The target was a palmitoyl-protein hydrolase from Culicidae (mosquitoes), possibly a single domain of it.

Target sequence: MRLIEKVFHPTGKTHVGTLIFFHGSGDTGNGLTEWIRFLLGRDMEFPHIRVVIPTAPVQPYAPMGGENSNVWFNRKRIEMDCPEIRTSLASIYDTVNEMLVREMAQGVPADKIIVGGFSMGGALALHTAYHLNRDLAGAFAISSFLNTGSIVYDSLDGVSQDERLPSLMMFHGERDTLVPPEWGQTTFDELAKLGVRGQFVPHRSAMHEIKKDQLLQVIKWANELIPEPKEPSPSPSPSPPPATTKKTAPAKRGKL

Starting nanobody (VHH), numbered sequentially along the chain: QVQLVESGGGLVQPGGSLRLSCAASGFLFSVFHMAWFRQAPGKEREGVSWLNPSGDRATYVDSVKDRFTISRHNANNTVYLQMNMLKPEDTAIYYCAAAFDAVAILRVNSPNYWGQGTQVTVSS

All structures were modelled, and computation rather than measurement decided whether a change strengthened, weakened or maintained binding.

The first mutant was G26→L/R57→M/N109→Y. In the binder, G26 of CDR1 grazed target F38, R57 of CDR2 lay against target N68 and hydrogen-bonded to its backbone, and N109 of CDR3 made a backbone hydrogen bond to target T177. The combination was expected to hurt binding badly. No reliable pose emerged, so the cause was unclear, although methionine could not have replaced the arginine's hydrogen bond.

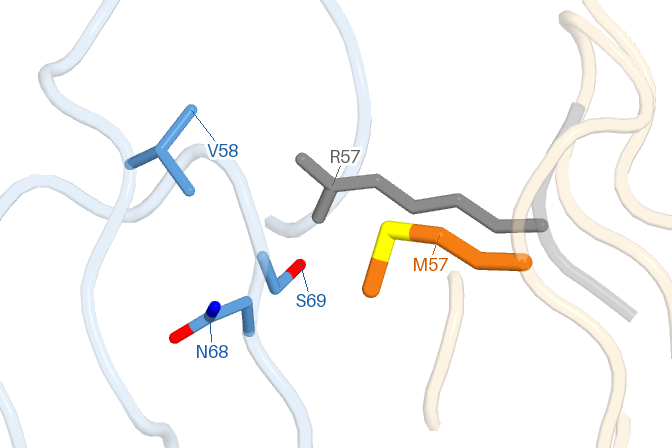
R57→M near target V58, N68 and S69, with the old side chain gray, the new one orange and the target's residues blue. In every panel, a dashed line is a polar contact in that particular model; the description keeps to bonds found in a majority of the models.

F100→Y/A104→L/N112→V altered CDR3, where F100 rested on target W35 and F118, A104 brushed target L178, and N112 lightly touched target M207, H208 and E209. These changes were expected to hurt severely, and the complex could not be modelled with confidence. A hydroxyl may have been poorly accommodated beside the target's aromatic rings, but it was not tested alone.

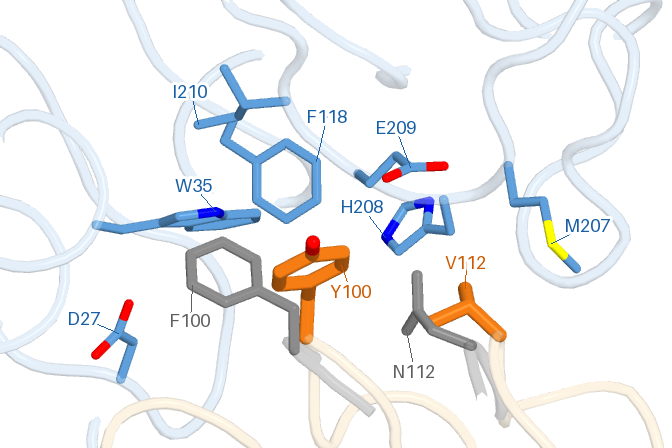
F100→Y and N112→V with target W35, F118, M207, H208 and E209.

In V103→W/R107→I/S110→M, the original valine sat among target Y61, I78 and L178, the arginine leaned on L178, and the serine hydrogen-bonded to target T177. A large loss of binding was expected, with no dependable pose. Tryptophan may have crowded the valine's hydrophobic site, and methionine removed a hydrogen-bonding hydroxyl.

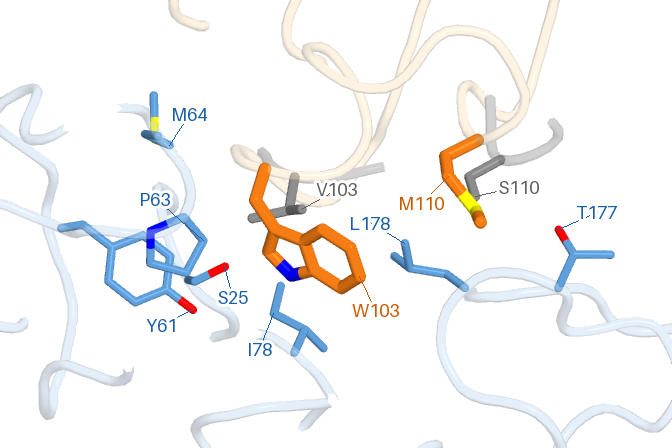
V103→W and S110→M with target Y61, I78, T177 and L178.

The single change F100→L replaced the CDR3 ring that contacted target W35 and F118. It was expected to help, and this mutant became the working design. Leucine kept both partners, so the contacts did not explain the gain, but they suggested that an aliphatic side chain could serve this aromatic patch.

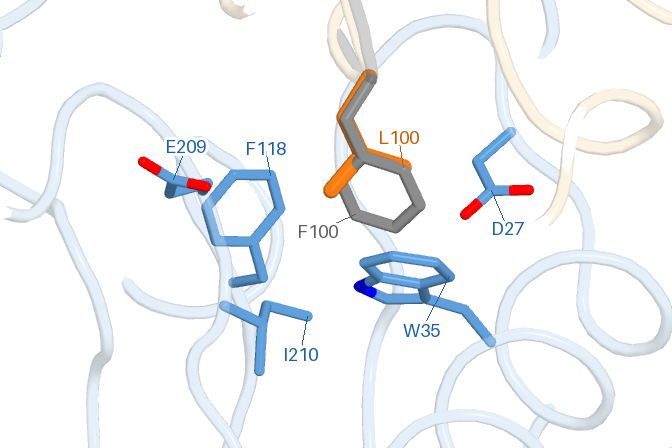
F100→L with target W35, F118, E209 and I210.

R57→F/L100→I changed an arginine that now only skimmed target N68, along with the leucine on target W35 and F118. The pair was expected to hurt considerably. F57 met target E67 and I100 retained the leucine's partners, but binder L28 and F32 both lost W35. Weaker CDR1 packing may have contributed, although neither change could be singled out.

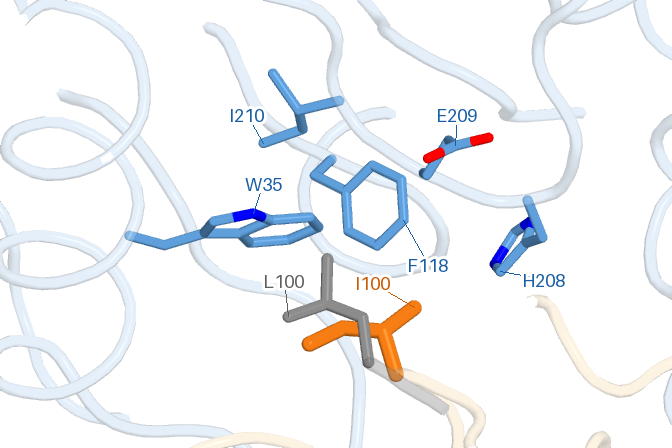
L100→I with target W35, F118, H208 and E209.

H33→F replaced a CDR1 histidine that had only marginal contact with target G26. On this background it was expected to hurt a great deal. The phenylalanine settled against G26, while binder L100 left target F118 for E209. The new ring may have displaced the leucine from a hydrophobic partner toward a charged one.

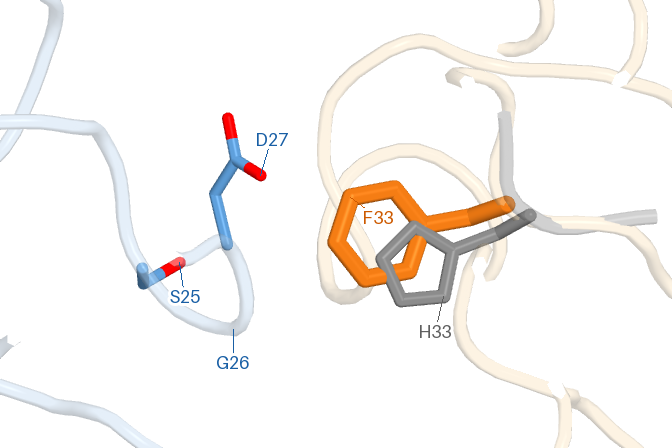
H33→F with target S25, G26 and D27.

F32→D/Y113→Q removed a CDR1 ring lying against target W35 and a CDR3 ring that just reached target E209. The mutant was expected to hurt binding heavily and had no trustworthy pose. Aspartate was probably a poor partner for the tryptophan's nonpolar face, though either change could have been responsible.

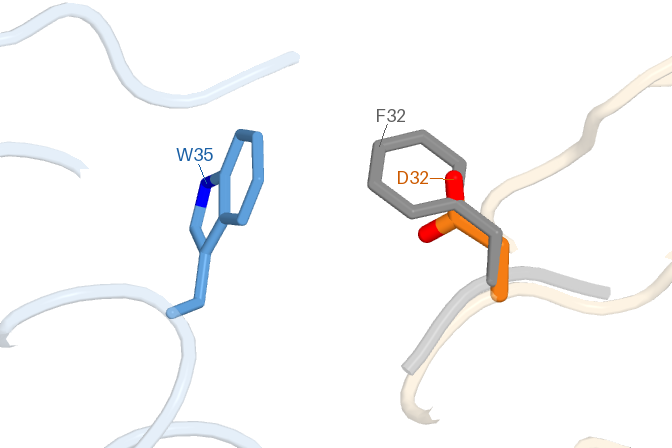
F32→D, laid onto the working design's pose, beside target W35.

In F27→T/L100→I/N112→A, binder F27 had been brushing target W35 and F38, L100 contacted target W35 and F118, and N112 hydrogen-bonded to the backbone of target H208. Together the changes were expected to hurt greatly. No pose was well supported. Alanine could not make the asparagine's bond, and isoleucine at 100, which branches closer to the backbone than leucine, had again appeared in a poor mutant.

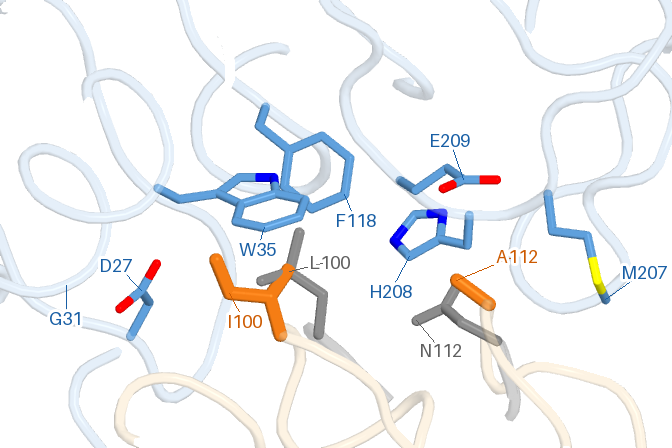
L100→I and N112→A with target W35, F118, H208 and E209.

L28→R/F32→Y/H33→Y was confined to CDR1. L28 lay along the target helix at E34, W35 and F38, F32 also touched W35, and H33 grazed target G26. Binding was expected to suffer badly, and the model found no convincing placement. Added charge and hydroxyls may have suited this largely aromatic surface poorly, despite the nearby glutamate.

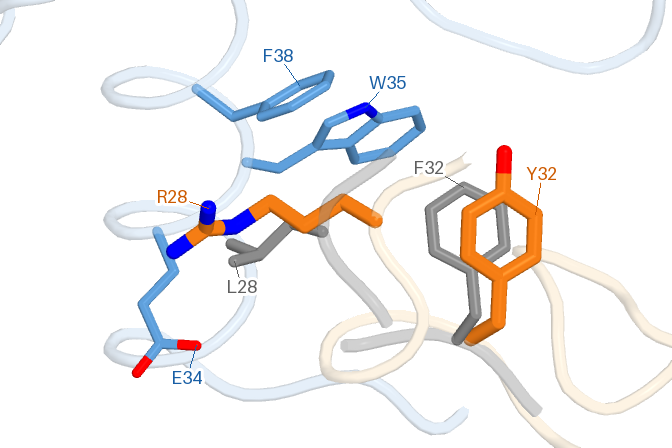
L28→R and F32→Y with target E34, W35 and F38.

H33→F/L100→F/S110→D changed the histidine near target G26, the leucine on target W35 and F118, and the serine bonded to target T177. The set was expected to help, and all three changes entered the working design. F33 covered G26, the restored F100 contacted W35 and target E209, and D110 kept the hydrogen bond while also packing against T177 and target L178. Binder F27 gained packing on target F38, whereas binder L28 and F32 lost W35.

Because H33→F alone had been unfavorable, its effect seemed to depend on the ring at 100, the aspartate at 110, or both. The same CDR1 contacts had also been lost with R57→F/L100→I, so their loss was not in itself decisive.

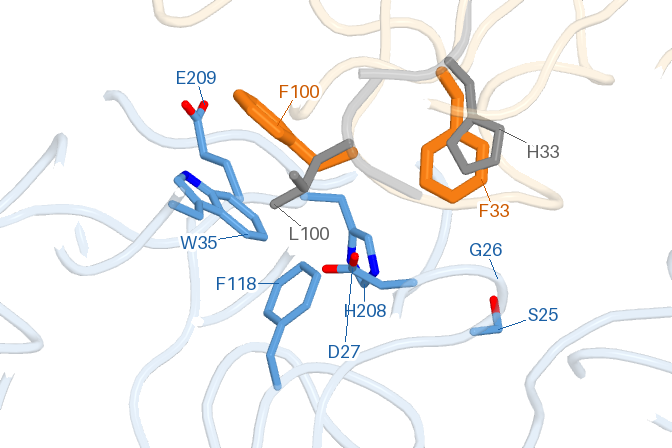
L100→F and H33→F with target G26, W35, F118 and E209.

F33→L/T59→L/F100→L replaced the rings on target G26 and on target W35 and E209, together with a CDR2 threonine at the edge of target E67. This was expected to hurt markedly, and no credible pose was obtained. Leucine at 100 had helped alongside H33, so the result may have reflected its different neighbors or the other changes themselves.

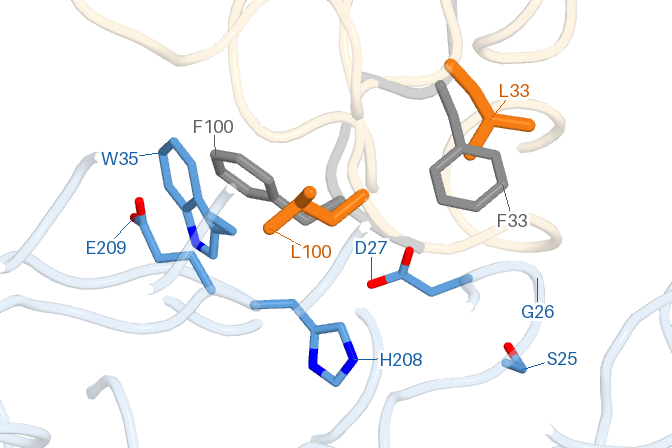
F100→L and F33→L with target G26, W35 and E209.

Before F27→Y/D101→P, binder F27 lay on target W35 and F38, while D101 hydrogen-bonded to target S25 and contacted target L178 and H208. The changes were expected to hurt substantially. The pose shifted, with Y27 keeping only F38 and P101 moving to target D27 and W35. Binder A102, V103 and R107 lost target M64, P63 and L178, respectively. Proline removes the carboxylate and constrains the backbone, which may have disturbed the seating of CDR3.

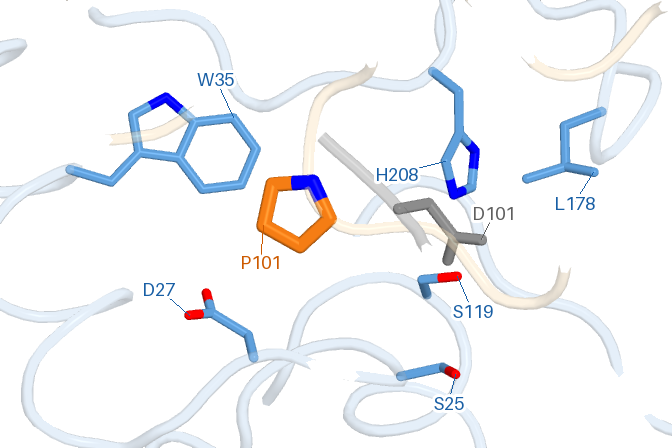
D101→P with target S25, D27, W35, L178 and H208.

L28→Y/F33→T changed the CDR1 leucine on target E34 and F38 and the ring on target G26. The mutant was expected to hurt. Y28 added target W35 to the leucine's partners, but T33 made no consistent contact. Binder V31, F32 and F100 gained target G31, W35 and G24, respectively, while binder F27, V31 and F100 lost F38, E34 and E209. Threonine was probably too short to reach G26, and the rearranged packing apparently did not compensate.

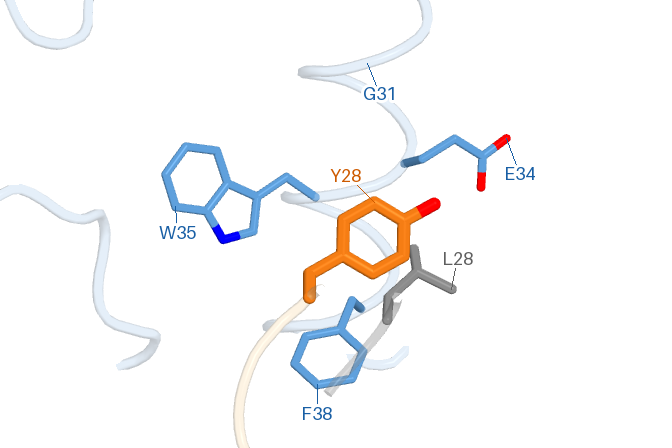
L28→Y with target G31, E34, W35 and F38.

F27→Y/D101→H/L106→P involved the ring on target W35 and F38, the aspartate beside target S25, L178 and H208, and a CDR3 leucine on target M64. These changes were expected to hurt. Y27 hydrogen-bonded to W35 and stayed on F38, H101 kept L178 and H208 without bonding to S25, and P106 had no stable partner.

Elsewhere, binder R57 gained target N68, and binder A104 gained M64 and a backbone hydrogen bond with target P63. Binder A102 lost its backbone bond with S25, and binder V31 and V103 lost target E34 and Y61. The new hydrogen bonds seemingly did not offset this reshuffling.

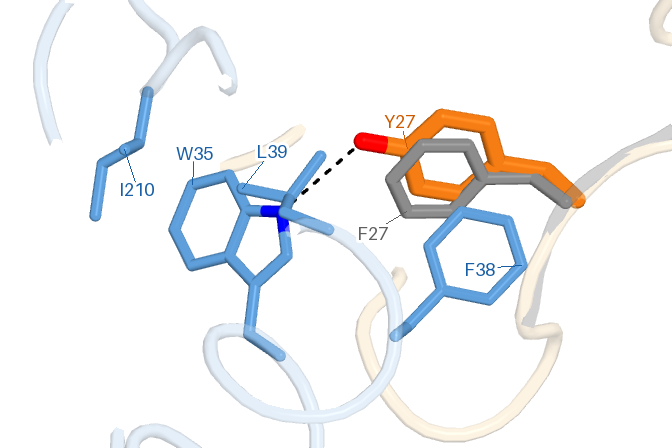
F27→Y with target W35, F38, L39 and I210.

A99→G/L106→Q changed a CDR3 alanine with no persistent target contact and the leucine on target M64. The pair was expected to help and was carried into the working design. G99 still had no steady partner, and Q106 remained on M64. Binder V103 traded target L178 for M64, binder A104 took up L178, and binder A102 lost its backbone bond with target S25. Glycine may have let the loop settle differently while glutamine's methylene groups preserved the packing, but their effects were not separated.

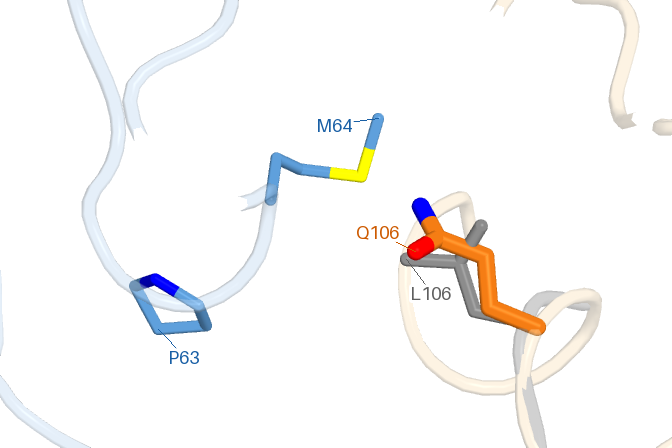
L106→Q with target P63 and M64.

In R107→V/D110→N, both original CDR3 residues contacted target L178, and D110 also packed against and hydrogen-bonded to target T177. The mutant was expected to hurt sharply. V107 moved to target M64, and N110 retained only the hydrogen bond. Binder T59 and Q106 formed hydrogen bonds to target E67, but binder N109 and N112 lost theirs to T177 and target H208. Loosening this end of CDR3 probably outweighed the gains at E67.

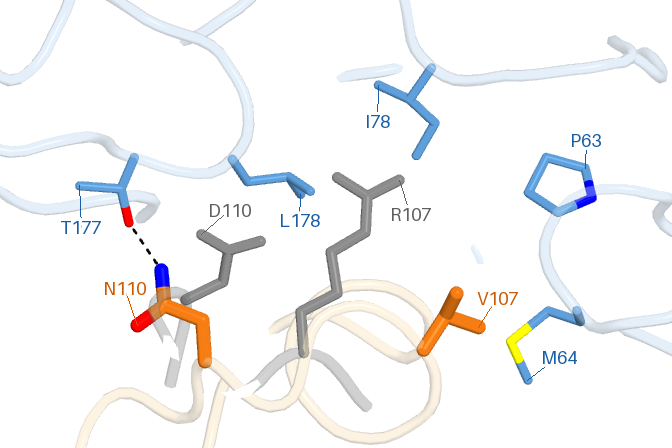
D110→N and R107→V with target M64, T177 and L178.

F33→G/D101→S removed the CDR1 ring on target G26 and shortened the CDR3 residue lying against target L178 and H208. It was expected to hurt binding severely and yielded no reliable pose. Shrinking both side chains may have left too little packing at the center of the interface.

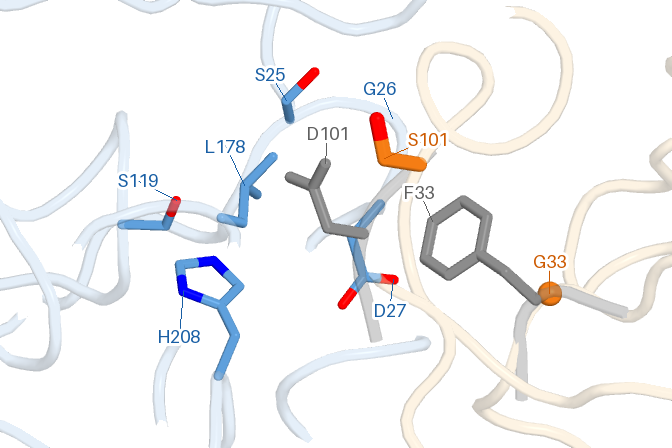
D101→S and F33→G, laid onto the working design's pose, with target S25, G26, L178 and H208.

The best design overall carried H33→F/A99→G/L106→Q/S110→D, with position 100 back at phenylalanine. It was predicted to bind far better than the starting nanobody, through a confidently modelled interface.

Final sequence: QVQLVESGGGLVQPGGSLRLSCAASGFLFSVFFMAWFRQAPGKEREGVSWLNPSGDRATYVDSVKDRFTISRHNANNTVYLQMNMLKPEDTAIYYCAAGFDAVAIQRVNDPNYWGQGTQVTVSS

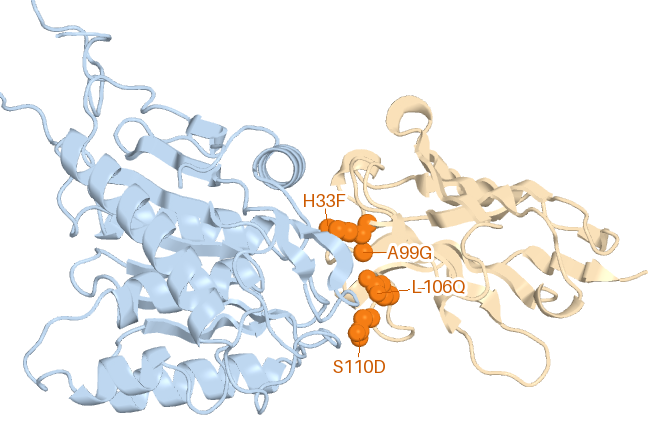
The final complex, with the target pale blue, the binder pale orange and the side chains that differ from the start shown as orange spheres.

The predictions favored hydrophobic CDR1 residues along the target helix from E34 to L39, supplied by binder F27, L28 and V31, with binder S30 hydrogen-bonding to E34. Target W35 also took a hydrophobic side chain at binder position 100. Leucine was preferred there alongside H33, whereas a binder F33 on target G26 was favorable only in company with F100 and D110.

In CDR3, the favored arrangement placed the compact A102, V103 and A104 against the patch formed by target Y61, P63, M64, I78 and L178, with glutamine acceptable at binder position 106 on M64. Binder D101 lay against target L178 and H208, and binder R107 against L178. Binder N109, D110 and N112 supplied hydrogen bonds to target T177 and the H208 backbone.

The predictions disfavored mutants that replaced D101, put small or aliphatic residues at 33, placed isoleucine at 100, introduced charge at 28 or 32, enlarged V103, or gave up R107 or N112. These changes were all made in combinations, so each was a caution rather than an isolated effect.